Target, a UspA domain-containing protein from Eubacteriales: MIQRILVGYDDGALSQKALETAIEMARNNKAEIFIVSVLDIPLYISSPDMLPPDNISITKFFYDNTRLYFEKLQEQAAIRVKEEGLAVTTKVLEGNPGKTLVWYAEEIKADLIAIGSNNRGVLDRLFLGSVSNYVIHHAKCMVLVTKN

Starting minibinder: QSKLEEIEKEEKELEKLIGSGEDAKKIYEKLEELVDKGKFEPKDKHKFMKMLRLAERMKENGIITEEEFQKFLNFIAELMLVLLKKKKEKLKQ

The predicted pose of the binder on its target:
């Protein structure tokens, strides 16, 4: 029934838990796991002229190294999935995390999106992050959210 | 103390850090403190903390050097300055 699981992945504990739960759900029917990270480096600046000179070069350098870091994390996660005898695909995408995860889930025809919740805010026990909230409301497949 | 005076103090602290030549670890700790206690929106505090943590993790995992880590910390400090200047300009209106 569940054949393709998309896991939203970063270096946070809740996304690690989402991966392990996805592995557990994939074991019996050997579902394929897609480990997906979305680069969303904060873009508070609406115009280049608001930044010091050479900011385009520094921004690109920071972005490229952040991509490399997530690729390294995904390599380790893929090893973990392969140890369970499961097929795995890794992907680093760019854009708004919630919209990008929903879009990619549709592209691969995912049956389940597994993600961690944001664990910030004043009302931690009731608070859903903007990414998980968007995915829950817009995904056309099942959604699993890991929480604290 | 007025809200403008607090923002101007934070701007001066950031400007001093950017030009300081201080050890990157000390710069990191001071930026962490400024993000926590400064006049930023909660969503911006969260994003700055994520950027600081990412820079630290990239350094710890050998993705970037100590010099590159300091460059990223200066970049984050510059972004913080831009937001404070925008906030200051809105308060003057």
């Amino acid at each position: 029934m569940i054949q393709r699981i998309l896991v939203g992945y970063d270096d946070g504990a809740l996304s690690q838990k989402a991966l392990e739960t996805a592995i557990e759900m994939a074991r019996n029917n050997k579902a394929e796991i897609f480990i997906v990270s979305v680069l969303d480096i904060p873009l508070y600046i609406s115009s280049p002229d608001m930044l010091p000179p050479d900011n385009i070069s520094i921004t690109k350098f920071f972005y490229d190294n952040t991509r490399l870091y997530f690729e390294k994390l995904q390599e380790q996660a893929a090893i973990r999935v392969k140890e369970e005898g499961l097929a795995v695909t890794t992907k680093v995408l760019e854009g708004n995390p919630g919209k990008t995860l929903v879009w990619y889930a549709e592209e691969i025809k995912a049956d389940l999106i597994a993600i961690g919740s944001n664990n910030r805010g004043v009302l931690d026990r009731l608070f859903l992050g903007s990414v998980s909230n968007y995915v829950i409301h817009h995904a056309k497949c099942m959604v699993l959210v890991t929480k604290n | 103390q007025s809200k403008l005076e607090e923002i101007e103090k934070e701007e001066k602290e950031l400007e001093k850090l950017i030009g300081s030549g201080e050890d990157a670890k000390k710069i990191y700790e001071k930026l962490e403190e400024l993000v926590d206690k400064g006049k930023f929106e909660p969503k911006d505090k969260h994003k700055f903390m994520k950027m600081l943590r990412l820079a630290e993790r990239m350094k710890e995992n050998g993705i970037i050097t100590e010099e590159e880590f300091q460059k990223f910390l200066n970049f984050i400090a510059e972004l913080m300055l831009v937001l404070l200047k925008k906030k200051k300009e809105k308060l003057k209106q």

All structures and binding effects described here are predictions from computer models of the interface, not measurements.

## Variant 1: L54F and L83T

With L54F and L83T, the binder is predicted to bind much worse than the starting design, which is kept. The binder's Leu54, in helix 3, originally rests against the target's Thr66, Tyr69 and Phe70, while its Leu83, in helix 4, has no stable contact. The variant yields no reliable bound structure, so crowding by the larger phenylalanine is only a possible explanation.

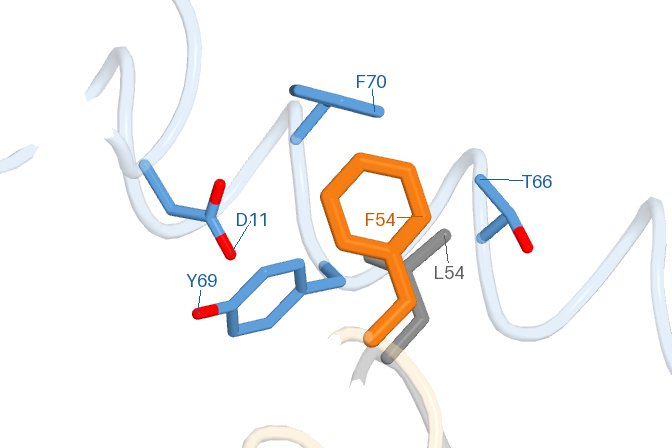
L54F is shown near the target's Asp11, Thr66, Tyr69 and Phe70, with the old side chain gray, the new one orange and target residues blue. Here and below, any dashes link polar atoms that lie close in one sampled model; the text follows the consensus of the predictions, so the two can differ.

## Variant 2: R57L and I64L

The R57L and I64L variant underperforms the starting design in silico and is dropped. In helix 3, the binder's Leu57 still touches the target's Tyr69 but, being uncharged, loses arginine's salt bridge to Asp11. Leu64, in the following binder loop, adds the target's Phe61 to its Asn65 contact. Leaving the aspartate without its partner may outweigh that gain.

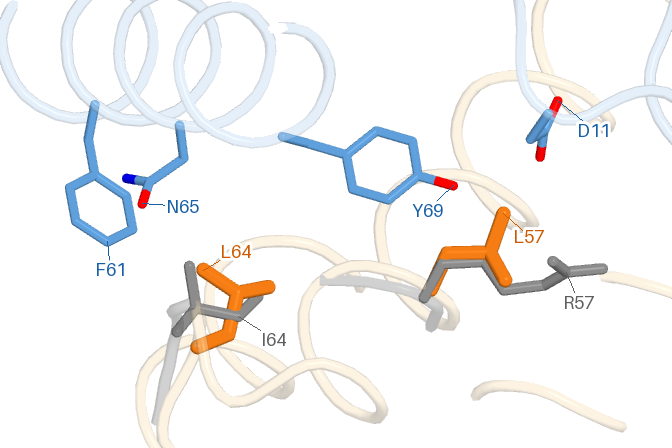
R57L and I64L are shown with the target's Asp11, Phe61, Asn65 and Tyr69.

## Variant 3: E32W and R53H

Combining E32W and R53H gives a variant that is predicted to bind better, and it becomes the best design so far. Neither original residue holds a steady contact. Now the binder's Trp32, in helix 2, meets the target's Leu123, and its His53, in helix 3, hydrogen-bonds to the target's Asp11. The binder's Arg57 loses its salt bridge, suggesting that a different polar partner can serve Asp11.

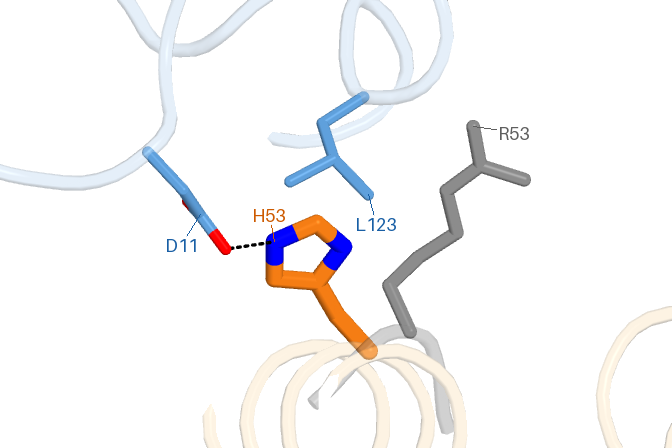
R53H is shown with the target's Asp11 and Leu123.

## Variant 4: R57Y, L83F and K86R

Together, R57Y, L83F and K86R greatly underperform the best design so far in silico and are discarded. Beforehand, the binder's Arg57 touches the target's Tyr69, while its Leu83 and Lys86 both meet Met50, with Leu83 also reaching Ile45. The new rings may fit poorly, but without a dependable model of the complex the cause stays unclear.

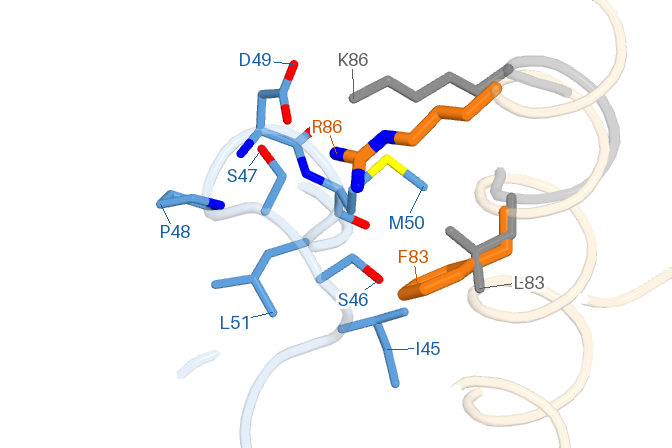
K86R and L83F, laid onto the earlier design's pose, are shown beside target residues Ile45 through Leu51.

## Variant 5: M51I and I63Y

Replacements M51I and I63Y are predicted to bind far worse and are not kept. The binder's Ile51, in helix 3, retains the target's Pro42 and adds Phe62. In the binder's loop, Tyr63 keeps the target's Tyr69 but trades Asn65 for Lys72, and the binder's Asn61 loses its backbone hydrogen bond to that lysine. The larger ring may disturb the loop, although contacts gained elsewhere make so large a decline hard to explain.

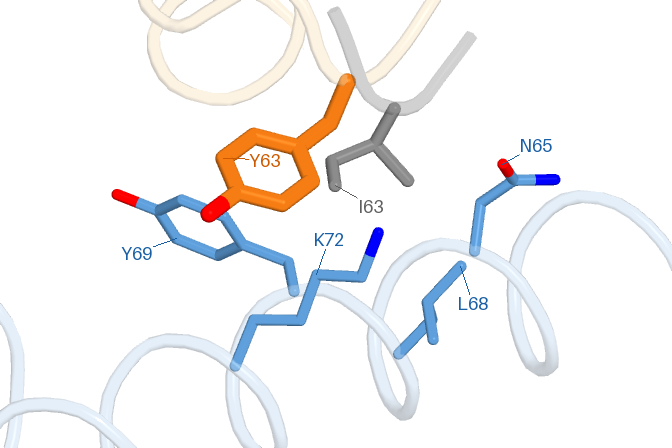
I63Y is shown with the target's Asn65, Leu68, Tyr69 and Lys72.

## Variant 6: W32Y and F72M

The W32Y and F72M variant performs about the same in silico, so the best design so far stands. The binder's Tyr32 loses the contact with the target's Leu123. Its Met72, in helix 4, keeps the target's Phe62 and exchanges Ile58 for Phe61. New helix 4 contacts may offset a lost salt bridge between the binder's Lys50 and the target's Asp40.

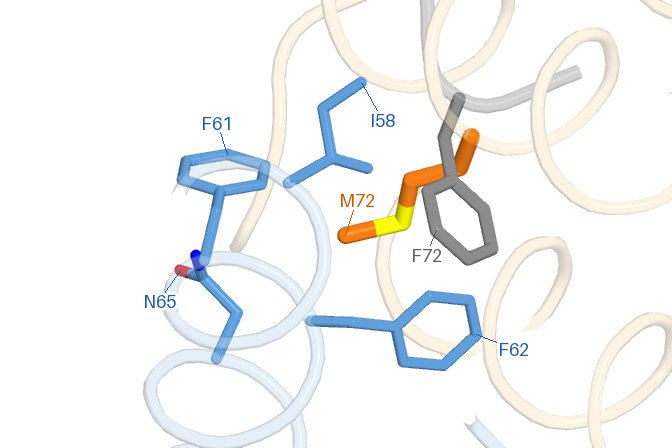
F72M is shown with the target's Ile58, Phe61, Phe62 and Asn65.

## Variant 7: H46R and F72L

With H46R and F72L, the design outperforms the best so far in silico and takes its place. In helix 3, the binder's Arg46 reaches the target's Leu126 and Phe127, whereas histidine had no steady partner. Its Leu72 lies against the target's Phe61 and Phe62, giving up Ile58. The binder's Leu79 and Leu83 also gain the target's Leu51 and Tyr44, respectively. Broader nonpolar contact plausibly helps, though neither replacement can be credited alone.

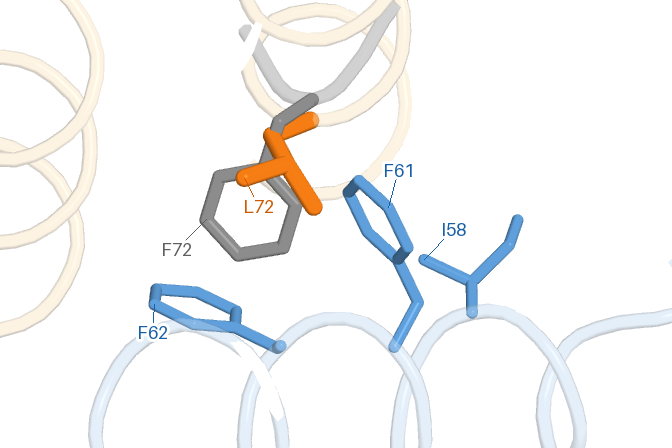
F72L is shown with the target's Ile58, Phe61 and Phe62.

## Variant 8: L54N and K86I

The pair L54N and K86I is predicted to bind much worse and is set aside. The binder's Leu54 had been nestled against the target's Phe62, Thr66 and Phe70, while its Lys86 only grazed Ser47 and Met50. No trustworthy complex emerges, but burying a polar amide against aromatic rings would probably be costly.

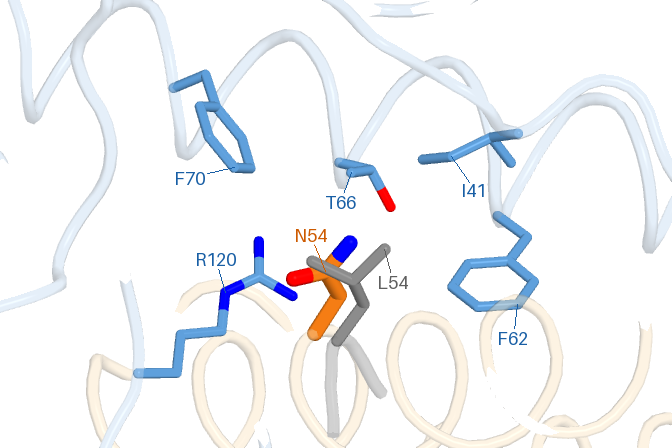
L54N is shown with the target's Ile41, Phe62, Thr66, Phe70 and Arg120.

## Variant 9: F75L and E78H

Introducing F75L and E78H into helix 4 yields a variant that underperforms in silico and is dropped. The binder's Leu75 still meets the target's Asn55 and Ile58, though with less surface to offer than phenylalanine. Its His78 loses glutamate's contact with the target's Pro52. Either change could loosen the helix's fit.

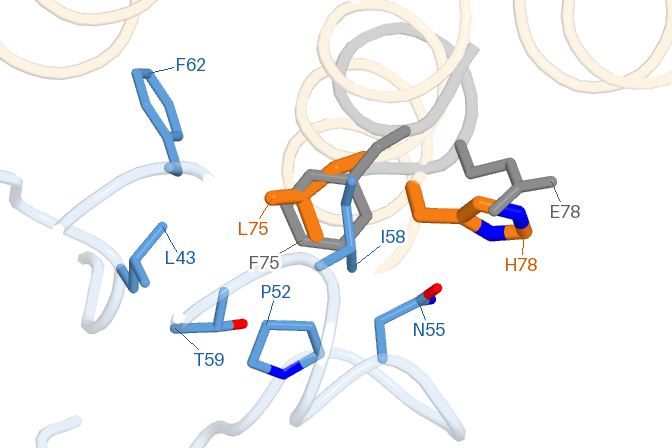
F75L and E78H are shown with the target's Leu43, Pro52, Asn55, Ile58, Thr59 and Phe62.

## Variant 10: K45R, L54N and N61D

A variant carrying K45R, L54N and N61D is predicted to bind far worse and is discarded. Of the original binder residues, Lys45 has no stable partner, Leu54 covers the target's Phe62, Thr66 and Phe70, and Asn61 touches Tyr69 and makes the backbone hydrogen bond to Lys72. The binding geometry is again uncertain. Sharing L54N with variant 8 makes that replacement the likeliest cause.

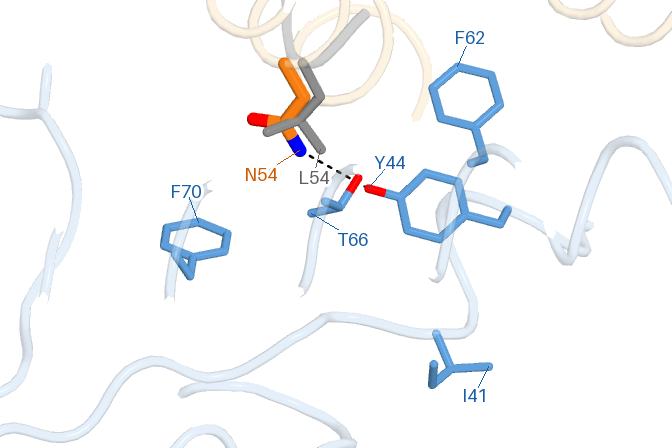
L54N is shown with the target's Ile41, Tyr44, Phe62, Thr66 and Phe70.

## Variant 11: M49A and F75L

Paired, M49A and F75L underperform the best design so far in silico and are not adopted. In helix 3, the binder's Met49 leaned on the target's Leu126, but alanine only brushes Leu123 and Leu126. The binder's Leu75 keeps the target's Asn55 and Ile58, while its Ile63 loses Leu68. Both replacements shrink nonpolar side chains, which probably buries less surface.

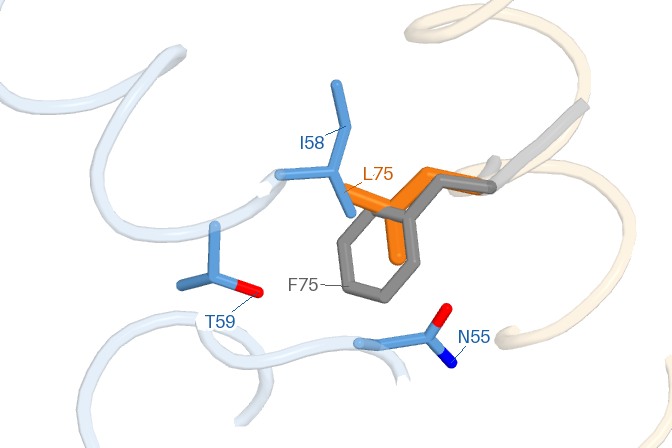
F75L is shown with the target's Asn55, Ile58 and Thr59.

## Variant 12: K47H and R57K

Replacements K47H and R57K leave predicted binding essentially unchanged and are not carried forward. In helix 3, the binder's Lys47 lay against the target's Pro42 and Tyr44, whereas histidine just skims Tyr44. Its Lys57 preserves the contact with the target's Tyr69, suggesting that either long, basic side chain serves once His53 is present in the binder.

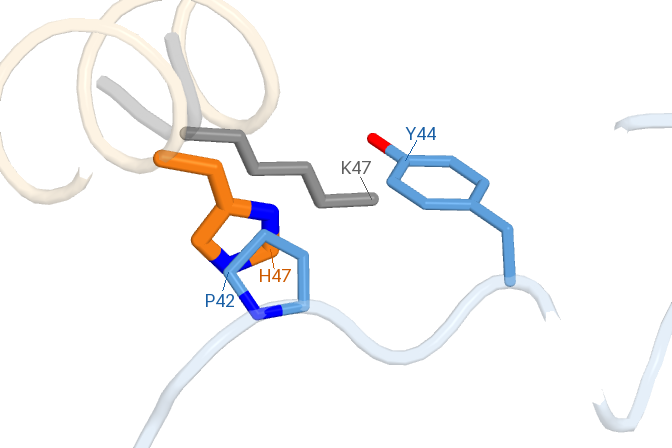
K47H is shown with the target's Pro42 and Tyr44.

## Variant 13: I63Y and L83E

With I63Y and L83E, the binder is predicted to bind worse, and both are dropped. Its Tyr63 keeps the target's Leu68 and Tyr69 but again trades Asn65 for Lys72, and its Asn61 again loses the backbone hydrogen bond. The binder's charged Glu83 gives up the target's Tyr44 and scarcely reaches Ser46. The echo of variant 5 suggests that tyrosine unsettles the loop.

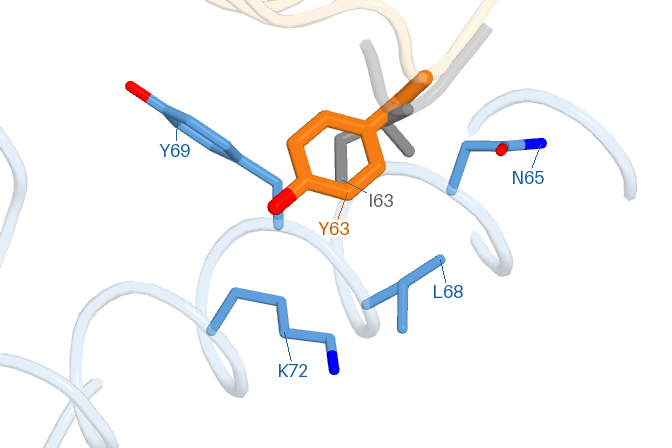
I63Y is shown with the target's Asn65, Leu68, Tyr69 and Lys72.

## Variant 14: I63S and L83F

The I63S and L83F variant underperforms by a wide margin in silico and is set aside. The binder's small, polar Ser63 loses the target's Leu68 and Tyr69 and only grazes Asn65, while its Phe83 loses Tyr44 and finds no stable partner. The hydrogen bond to the target's Lys72 disappears once more, so the loop may depend on isoleucine's size and shape.

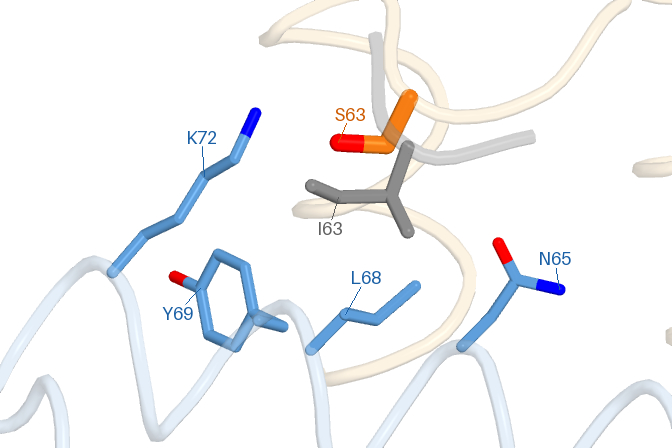
I63S is shown with the target's Asn65, Leu68, Tyr69 and Lys72.

## Variant 15: L52I, M58F and L79M

The combination L52I, M58F and L79M is predicted to bind better and becomes the best design so far. In helix 3, binder position 52 has no steady target contact before or after. Phe58 retains methionine's target partners, Phe62, Asn65, Thr66 and Tyr69, and its ring may suit their aromatic surface. In helix 4, the binder's flexible Met79 adds the target's Leu43 and Met50 to Leu51. Closer nonpolar packing is a plausible explanation, with the individual contributions unresolved.

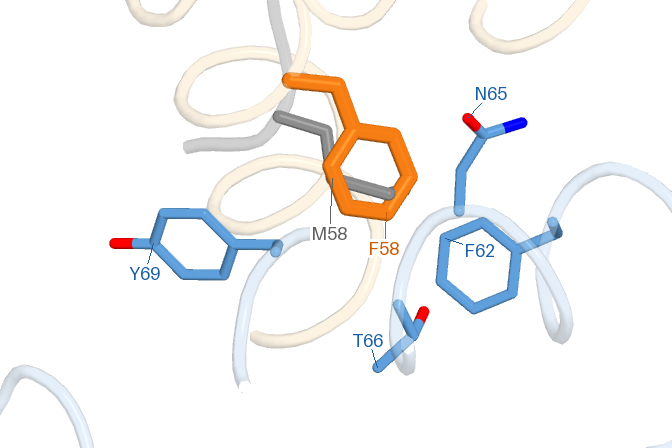
M58F is shown with the target's Phe62, Asn65, Thr66 and Tyr69.

## Variant 16: H53Q and F75L

Making H53Q and F75L gives a variant that is predicted to bind much worse and is not kept. The binder's Gln53 touches the target's Val122 instead of hydrogen-bonding to Asp11. Its Leu75 keeps the target's Pro52 and Ile58 but loses Leu51, Asn55 and Thr59. The binder also shifts and loses its salt bridge to the target's Asp40, so polar and nonpolar losses probably compound.

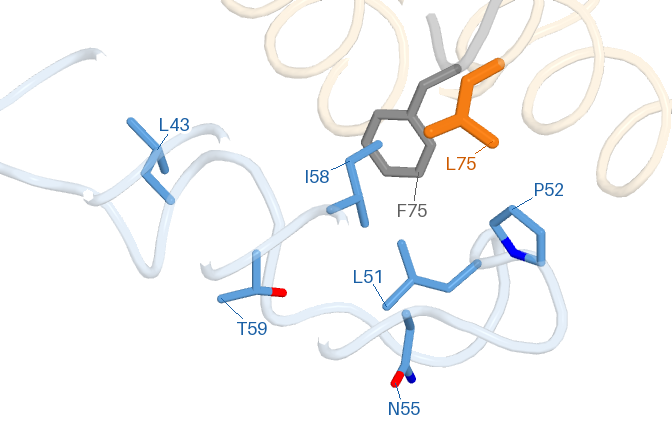
F75L is shown with the target's Leu43, Leu51, Pro52, Asn55, Ile58 and Thr59.

## Variant 17: F58L and I64Y

Replacements F58L and I64Y sharply underperform in silico and are discarded. The binder's Leu58 holds the target's Thr66 and Tyr69 but loses Phe62 and Asn65, which its Tyr64 picks up alongside Phe61. The hydrogen bond to the target's Asp11 is also lost. A ring on the loop apparently cannot make up for these losses in helix 3.

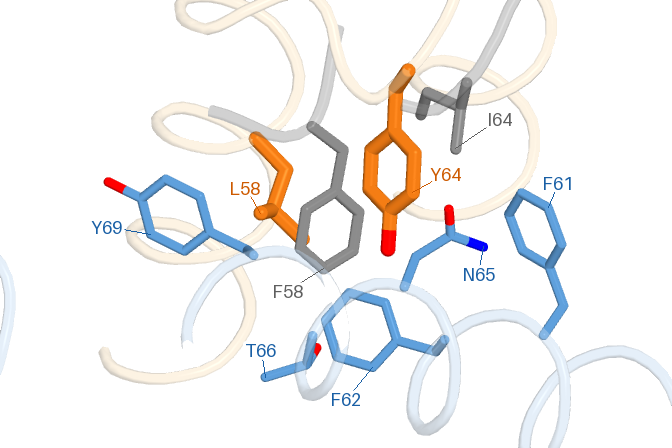
F58L and I64Y are shown with the target's Phe61, Phe62, Asn65, Thr66 and Tyr69.

## Variant 18: R46L, L54Y and V82A

With R46L, L54Y and V82A, the design is predicted to bind far worse, and the replacements are dropped. The binder's Arg46 had come to lie near the target's like-charged Arg120; leucine removes that pairing but only brushes Leu123 and Leu126. The binder's Tyr54 adds the target's Thr66 to Phe62 and Tyr69, while its Ala82, in helix 4, keeps Met50 but loses Pro52. The binder moves, and its helix 3 loses contacts with the target's Leu43 and Met50, perhaps to accommodate the bulky tyrosine.

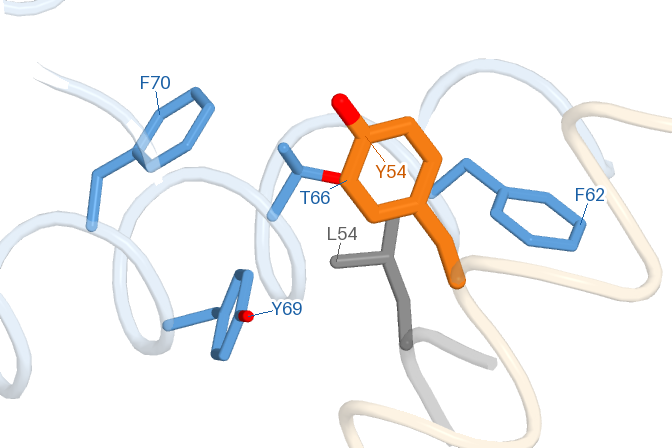
L54Y is shown with the target's Phe62, Thr66, Tyr69 and Phe70.

## The resulting design

The best design overall is variant 15, which carries E32W, H46R, L52I, R53H, M58F, F72L and L79M. It is predicted to bind far better than the starting design, and its interface is modelled with confidence.

Final sequence: QSKLEEIEKEEKELEKLIGSGEDAKKIYEKLWELVDKGKFEPKDKRKFMKMIHLAERFKENGIITEEEFQKLLNFIAEMMLVLLKKKKEKLKQ

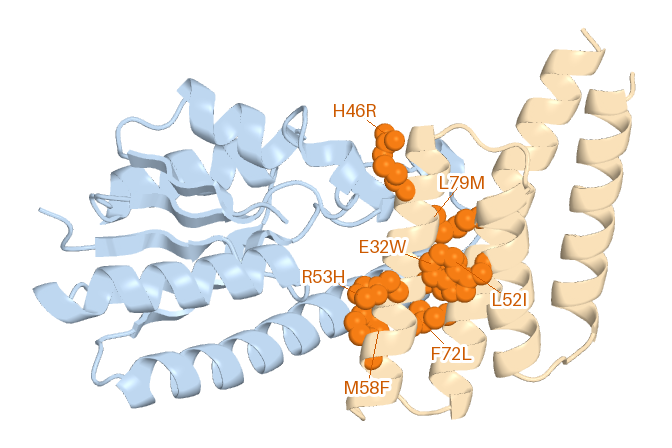
The whole final complex is shown with the target pale blue, the binder pale orange and side chains that differ from the start as orange spheres.

## What the target wants

The predictions favor well-fitted nonpolar side chains over the target's Phe61, Phe62 and Tyr69. On the binder, this means leucine at 54, phenylalanine at 58, isoleucine at 63 and a hydrophobic residue such as leucine at 72. Along helix 4, the binder's Phe75, Met79, Val82 and Leu83 cover a second patch around the target's Met50, Leu51, Pro52 and Ile58.

Polar contacts complete the modelled interface. The binder's His53 pairs with the target's Asp11, its Lys50 with Asp40, and its Asn61 with Lys72 through a backbone hydrogen bond. Binder position 57 appears to accept arginine or lysine against the target's Tyr69.

The predictions disfavor aromatic or polar residues at binder positions 54, 63 and 83, and leucine in place of the rings at 58 and 75. Because every replacement is tested in combination, the recurring patterns at 54, 63 and 75 are the firmest guides, and even these remain inferences.